The starting design is a 125-residue nanobody (VHH) directed at a bacterial ChrR-like cupin domain-containing protein. All structures and binding outcomes described here come from computational prediction, and none has been measured.

Target sequence: MSREFKFPESIAEWKPAPHLPPGVDEIILYRDENSGTYARILRIAPGFPGGEKPLKHDFDEVVYIAQGGAVDVLTKKPYPAGTFASFPAGLEHGPLAAPVGAIFLEFRHYRAKPQN

Starting nanobody: EVQLVESGGGLVEAGGSLRLSCVASGLTSRGYAMAWFRQVPGQEREFVSHIRWGSEFTYYADSVKGRFTISRDNAKNAMYLQMNELKPDDTAVYYCAAARDGDGNIDEVEYYEFWGQGTQVTVSS

Folding the sequences together gives this model.
Amino acid sequence: MSREFKFPESIAEWKPAPHLPPGVDEIILYRDENSGTYARILRIAPGFPGGEKPLKHDFDEVVYIAQGGAVDVLTKKPYPAGTFASFPAGLEHGPLAAPVGAIFLEFRHYRAKPQN
Amino acid sequence: EVQLVESGGGLVEAGGSLRLSCVASGLTSRGYAMAWFRQVPGQEREFVSHIRWGSEFTYYADSVKGRFTISRDNAKNAMYLQMNELKPDDTAVYYCAAARDGDGNIDEVEYYEFWGQGTQVTVSS
């Protein structure tokens, strides 16, 4: 493994993000197979409308908006590039639209049970 | 080949308790999500509870919160549902379900890739 910084496109091609609506592509930056923890870049097309319902997942998630911006469809609040959200497991959030498109950096992590 | 096998169903009086088990085979050691759903004939499957291997996160439908407890035994590759204070409305076929990684909502049927054949729970008044 190199200590060098890389563009995401140098390690993989953009692929549609599985189980997300059309208009969202991903590149997986890293994945830990034992824990299921991973990081990805999402590329969201301009005009992406979001979804119809809030999301509820069993991982903790940090989303950083690297480019463009997002709008929470239910609250109507806009979020510009340079902002982030932390969505703990079980918290309903979104859906997010991207009127001008967006690039998200997503990190997902599962809280481990204490041993013993 | 992934197989999920439920057991522990039966007839119980209202106010009683029952413990369901689900034994998984063919799943790798990764942190799979597992859940219980239930179904009354003529109705859609209803979410009951969710757990993920290796995570402290658990989640319950409002209708069972405080009465049902989901747990997992790593050594036996088994998931359990302890059902206390049972009501006639809890009568249903209970299904074990599992999913790998993925986006989606953990309380929806479409999230889960693998399903057991079900075990009947009948709560008499």

Residues are numbered sequentially along each chain, without an antibody numbering scheme. The nanobody sits mainly on target loops. Its CDR2 gathers around target D58 and reaches target Y110, R111 and K113. CDR3 runs along the target loop from K53 to D58 and forms salt bridges with R31, R40 and R108 on the target's strands, while CDR1 contacts target E33. All mutations are in the binder, and each variant is compared with the baseline, the best design up to that point.

The first variant combines R30H in CDR1 with H50F, S55T and E56W in CDR2. Originally, R30 pairs with target E33, H50 hydrogen-bonds to target D58, and S55 and E56 both engage target R111. When these mutations are introduced, predicted binding declines sharply. No reliable pose emerges. Removing several polar interactions at once is a plausible cause, but their effects cannot be separated.

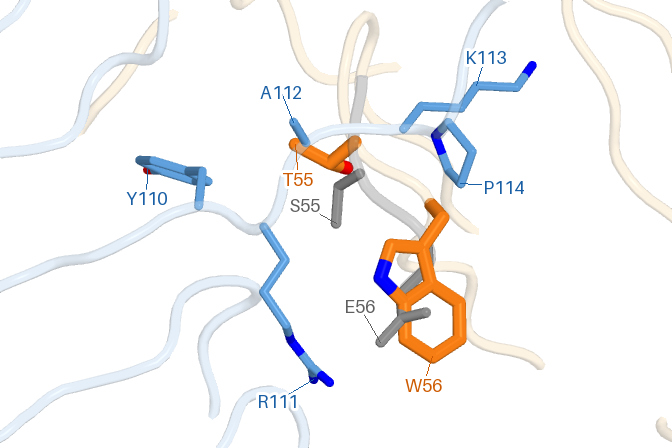
E56W and S55T beside target Y110, R111 and K113, with old side chains gray, new ones orange and target residues blue. Here and below, any dashes link polar atoms that lie close in one sampled model; only those that persist from model to model count as bonds in the text.

G31N adds a side chain at a CDR1 position that has no steady target contact. It may render the binder more potent, according to the prediction, and is carried forward. N31 hydrogen-bonds to the backbone of target S35 and packs against target S35 and Y110, suggesting that a small amide can bridge a gap that glycine leaves open.

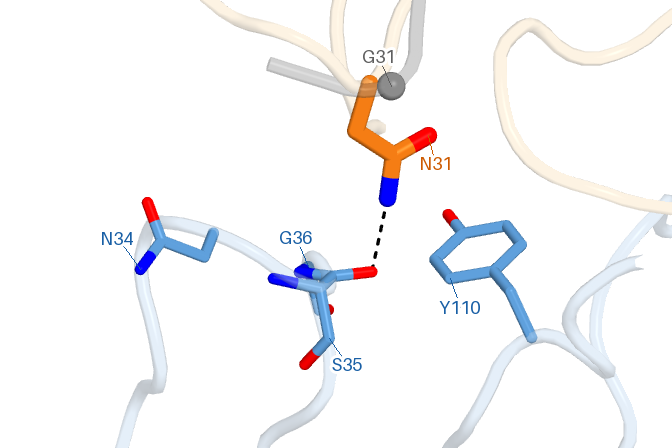
G31N with target N34, S35, G36 and Y110.

D101P replaces a CDR3 aspartate that has no steady target contact in the new baseline. The substitution reduces predicted affinity. Proline rests against target G36, but binder N31 loses its packing on target Y110. The ring may constrain CDR3 in a way that disturbs the neighboring loop.

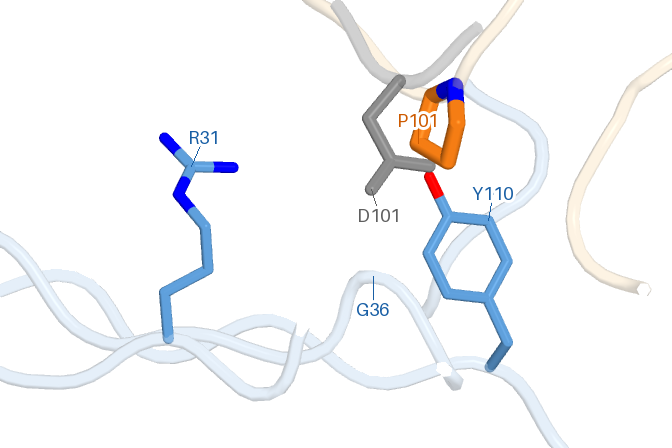
D101P with target R31, G36 and Y110.

The next variant combines G54M and E56D in CDR2 with R100Y and G102R in CDR3. Beforehand, G54 grazes target residues 111–113, E56 packs and makes a backbone hydrogen bond with target R111, R100 has no steady contact, and G102 brushes target F59 and R108. The variant behaves as an improved binder in the model and becomes the baseline.

M54 packs against target S35 and Y110, and R102 packs against and hydrogen-bonds to target H19. D56 only skims target K113, Y100 makes no steady contact, and binder N31 releases target S35. The longer side chains replacing the glycines may account for the gain, although this comparison cannot assign credit.

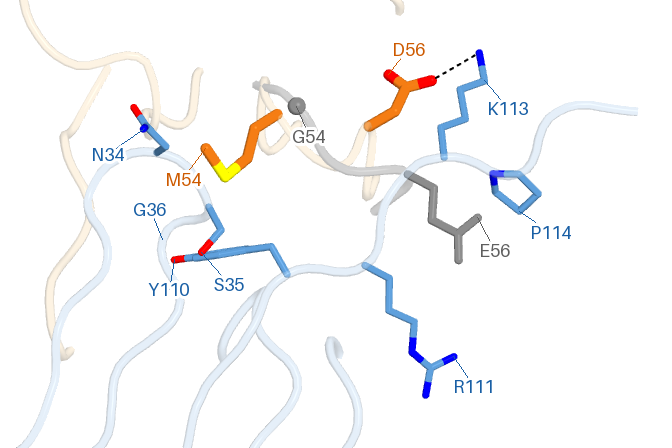
G54M and E56D near target S35, Y110, R111 and K113.

D101P is tested again in this background, where D101 packs against and hydrogen-bonds to target Y110. The binder's predicted hold on the target is weaker. Proline retains the packing but cannot form the hydrogen bond. Binder M54 also leaves target S35 and Y110, although N31 regains target S35. A penalty in both backgrounds suggests that proline's rigidity matters beyond the lost bond.

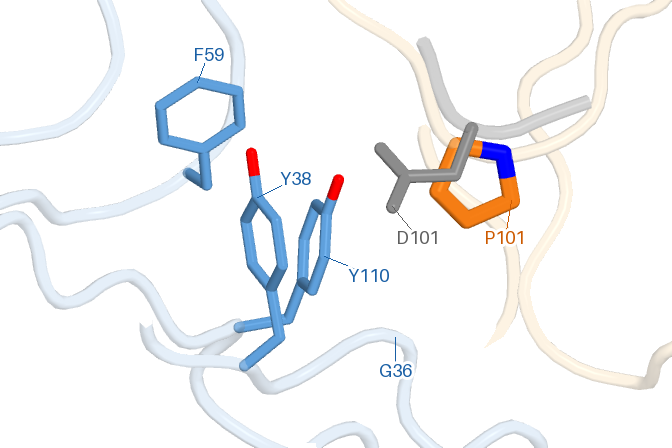
D101P with target G36, Y38, F59 and Y110.

F57G removes a CDR2 ring that lies against target D58, A89 and G90. The change decreases computed affinity. Glycine makes no steady contact, and binder Y59 picks up target D58 and G90 while giving up its hydrogen bond to target K56. With M54 also losing its packing, the ring appears both to cover this surface and to support the loop.

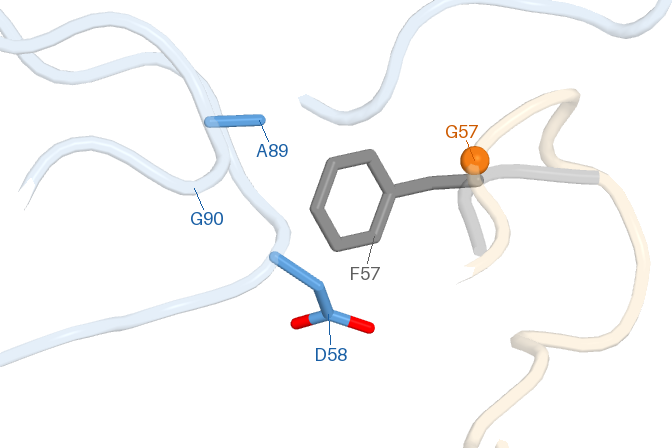
F57G with target D58, A89 and G90.

H50S and M54K in CDR2 are next paired with N105I and D107V in CDR3. In the baseline, H50 hydrogen-bonds to target D58, M54 lies on target S35 and Y110, N105 bonds to the backbone of target P54 and K56, and D107 pairs with target K56. With all four introduced, predicted binding falls steeply. The model finds no dependable pose, perhaps because both loops lose anchors together; no single mutation can be blamed.

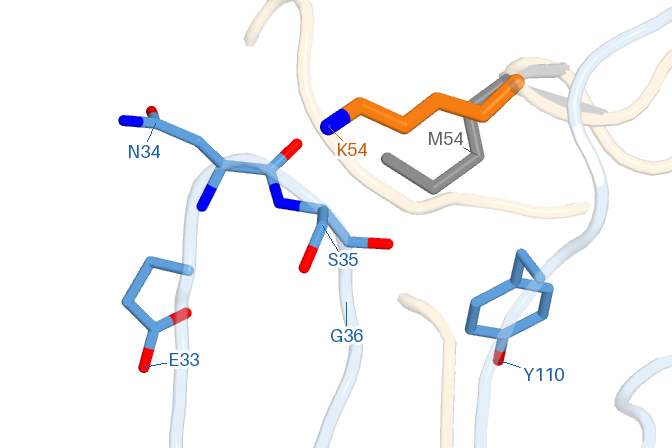
M54K near target S35 and Y110, with the variant overlaid on the baseline pose.

R102G restores the original glycine in place of the CDR3 arginine that packs against and hydrogen-bonds to target H19. The reversion is predicted to render the binder less potent. G102 only brushes target F59 and R108, and new packing of binder S55 on target R111 does not compensate. This isolates R102 as a contributor, probably through its reach to the histidine.

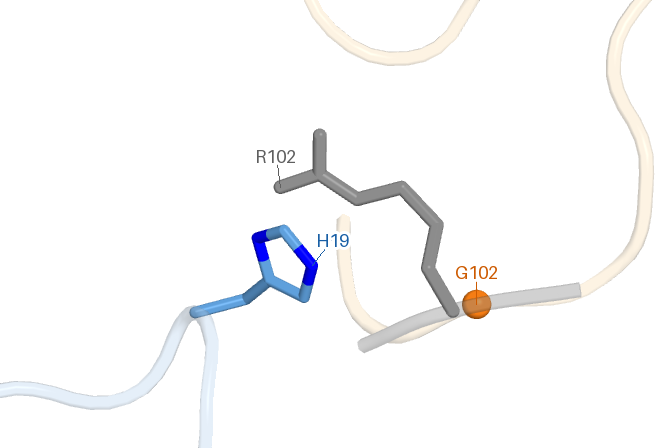
R102G with target H19.

D107L replaces the CDR3 aspartate that forms a salt bridge with target K56. The substitution enhances predicted affinity and joins the baseline. Leucine packs against the same lysine, whose long aliphatic stem suits a nonpolar partner. Binder G104 gains a backbone hydrogen bond to target K56 as N105 loses one, and binder D103 no longer lies close to the like-charged target E26. Better packing and a resettled loop may outweigh the salt bridge.

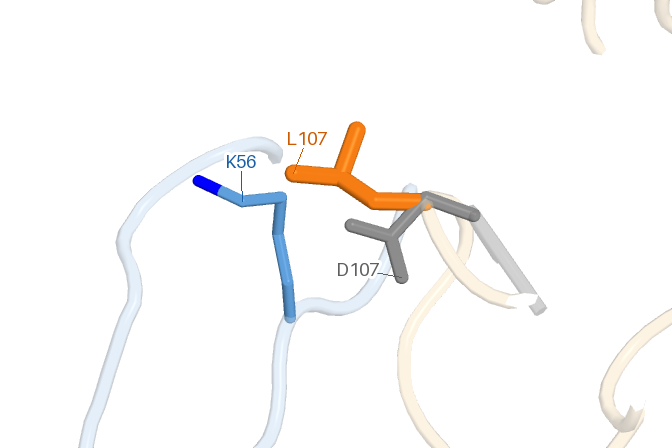
D107L with target K56.

M54T, D56W and F57V in CDR2 are combined with D103L in CDR3. M54 contacts target S35, D56 skims target residues 111–113, F57 covers target D58, A89 and G90, and D103 touches target L20 while pairing with target R40 and R108. The variant behaves as a severely compromised binder in the prediction. No pose is assigned with confidence. Losing the aromatic ring and the salt bridges together could explain this, though neither is isolated here.

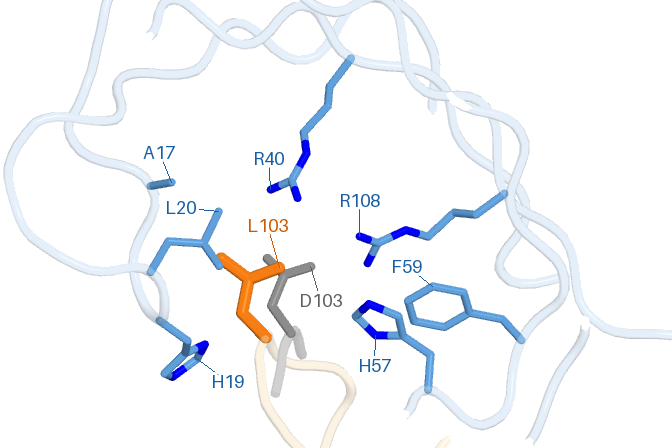
D103L near target L20, R40 and R108, with the variant overlaid on the baseline pose.

Another variant carries D56A, F57Y, D103G and G104D. It alters the lightly engaged D56, the F57 ring on target D58, A89 and G90, the D103 salt bridges, and G104, whose backbone bonds to target K56. The modelled hold on the target is much weaker. In a different pose, Y57 contacts target D58 and Y110, G103 makes a backbone hydrogen bond to target R108, D104 meets target P18 and H19, and A56 has no steady partner. Moving the aspartate one position along apparently fails to reproduce its role, although the other mutations confound this reading.

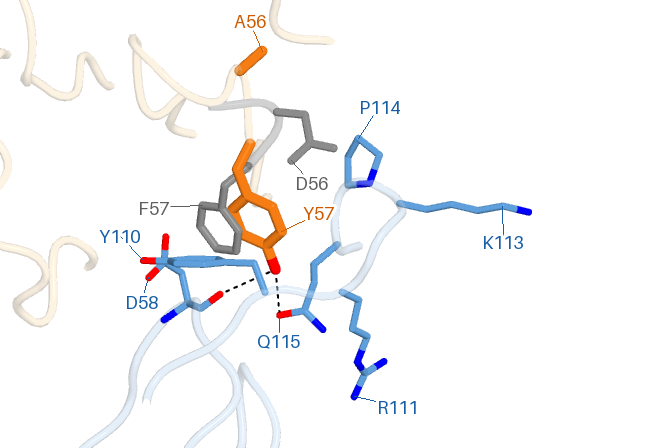
F57Y and D56A near target D58, Y110 and R111, with the baseline binder overlaid on the variant's pose.

D103R alone reverses the charge of the CDR3 residue paired with target R40 and R108. The change greatly decreases predicted affinity. R103 still touches target L20 and finds salt bridges with target E61 and E106, but it sits close to both target arginines. Repulsion in place of attraction probably outweighs the new pairs.

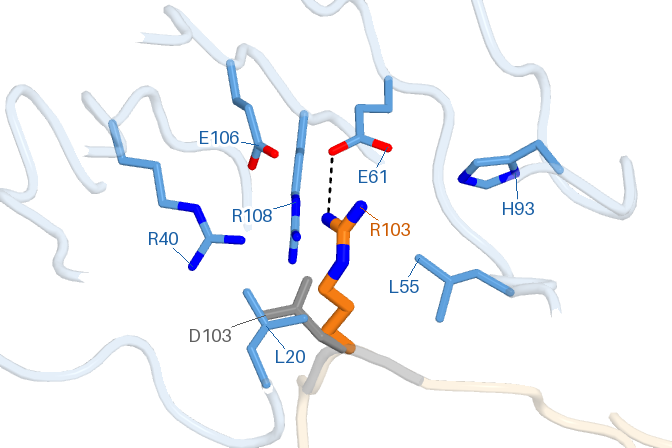
D103R with target L20, R40, E61, E106 and R108.

N105T shortens a CDR3 side chain where the baseline hydrogen-bonds to the backbone of target P54 and packs against target K56. When it is introduced, predicted binding declines. Threonine bonds to the backbone of both residues, but the packing disappears, as does the bond from binder G104 to target K56. Branching near the backbone may shift the loop unfavorably.

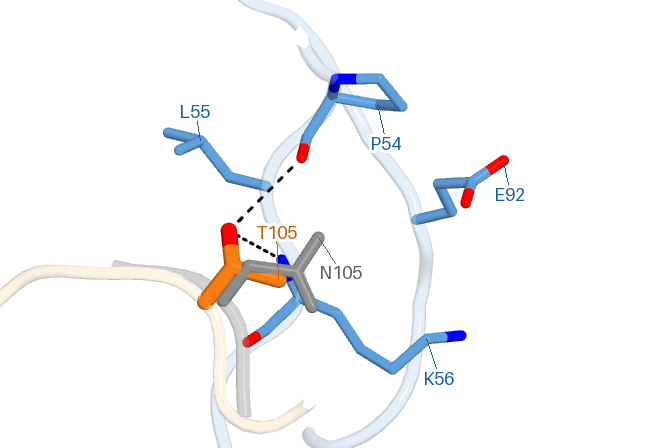
N105T with target P54, L55 and K56.

W53R exchanges a CDR2 tryptophan that only grazes target K113. It is expected to leave the binder about equally potent, and the baseline is retained. Arginine makes no steady target contact, consistent with a peripheral position. Nearby gains, including a hydrogen bond from binder R30 to target N34, bring no clear benefit.

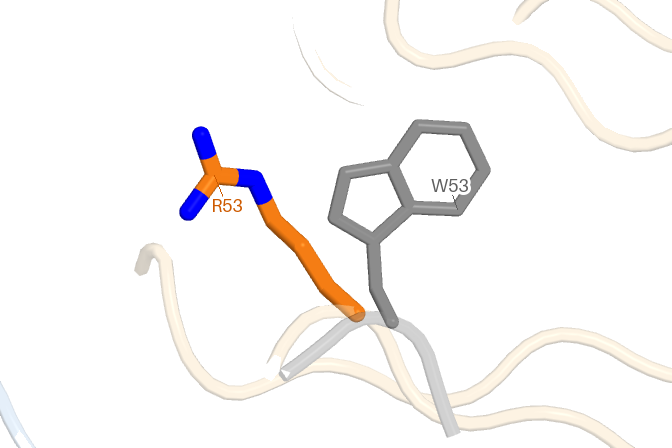
W53R, with no target residue close enough to be drawn.

S55V replaces a CDR2 serine that rests against target Y110. The substitution strongly reduces predicted affinity. Valine packs against both target Y110 and R111, and binder R102 gains a hydrogen bond to target H19, so the contacts do not explain the loss.

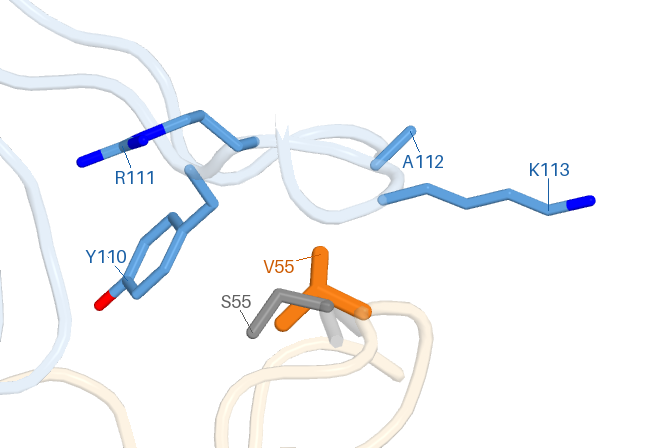
S55V with target Y110, R111 and K113.

G104L puts a bulky side chain on the CDR3 glycine whose backbone bonds to target K56. The variant behaves as a compromised binder in the model. Leucine reaches target H19, but the backbone bond is lost, along with the salt bridge from binder D101 to target R31. The loop may need glycine's small size or flexibility to lie against the target.

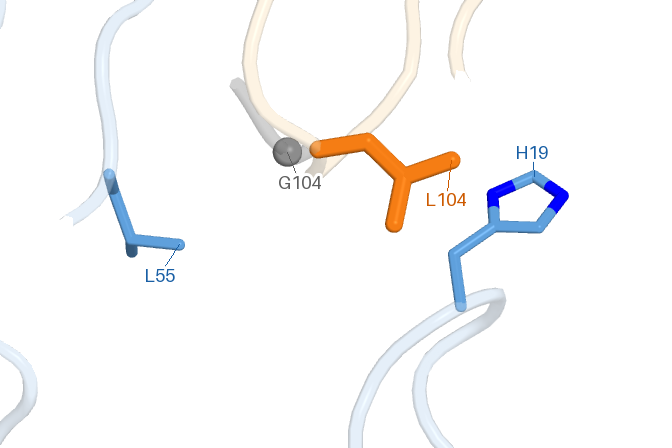
G104L with target H19 and L55.

Y111K changes a CDR3 tyrosine that makes only slight contact with target D58. The binder's predicted hold is far weaker. No credible pose is obtained, which so marginal a contact cannot explain. The ring may instead support the conformation of CDR3.

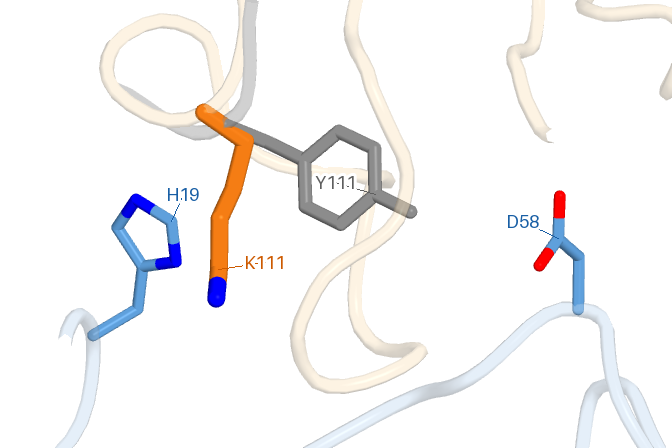
Y111K near target H19 and D58, with the variant overlaid on the baseline pose.

G104D, now on its own, places an acid at the glycine that bonds to the backbone of target K56. The change markedly decreases computed affinity. Aspartate merely brushes target H19, L55, K56 and H57, and the backbone bond is again lost. Since leucine also removes it, a side chain itself seems to be the obstacle, with charge beside binder D103 possibly adding to the cost.

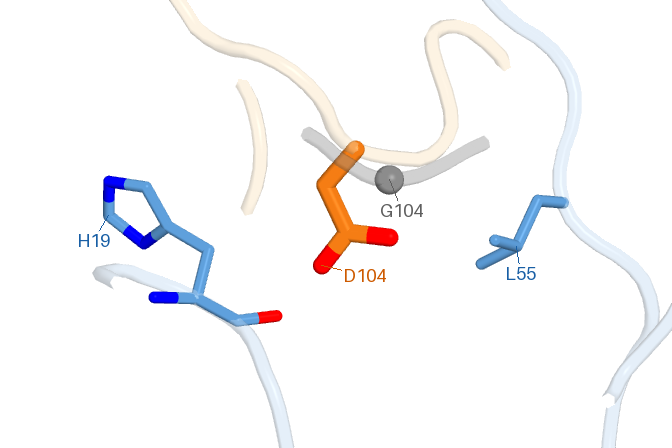
G104D with target H19 and L55.

The best design overall carries G31N, G54M, E56D, R100Y, G102R and D107L. It is predicted to bind far better than the starting nanobody, with moderate confidence in the modelled interface.

Final nanobody: EVQLVESGGGLVEAGGSLRLSCVASGLTSRNYAMAWFRQVPGQEREFVSHIRWMSDFTYYADSVKGRFTISRDNAKNAMYLQMNELKPDDTAVYYCAAAYDRDGNILEVEYYEFWGQGTQVTVSS

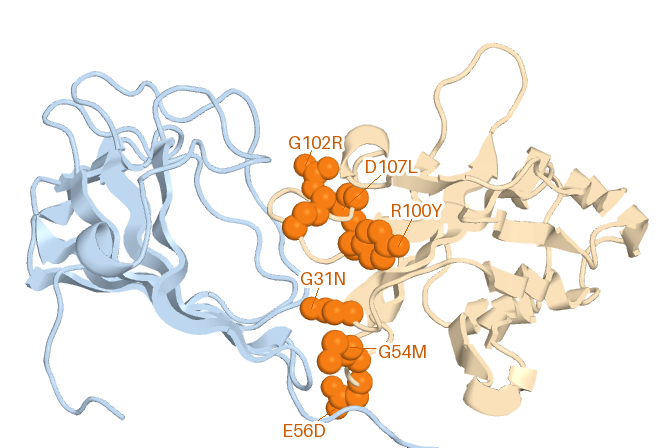
The final complex, with the target pale blue, the binder pale orange and side chains that differ from the start as orange spheres.

Against this target, the predictions favor a CDR3 with an acid at 103 facing target R40 and R108, and an arginine at 102 reaching target H19. Along the target loop around K56, they favor glycine at binder position 104, asparagine at 105 and leucine over aspartate at 107. Binder I106 and E108 also engage this loop, although neither is varied.

In CDR1 and CDR2, the predictions favor a small amide at 31 and serine at 55 beside target Y110, with an aromatic ring at 57 over target D58, A89 and G90. Binder H50 and R52 hold target D58, and M54 contacts target S35, but their individual contributions are untested. Position 53 tolerates arginine. The changes to avoid in the binder are proline at 101, positive charge at 103, either tested side chain at 104, β-branched replacements at 55 and 105, and lysine in place of Y111.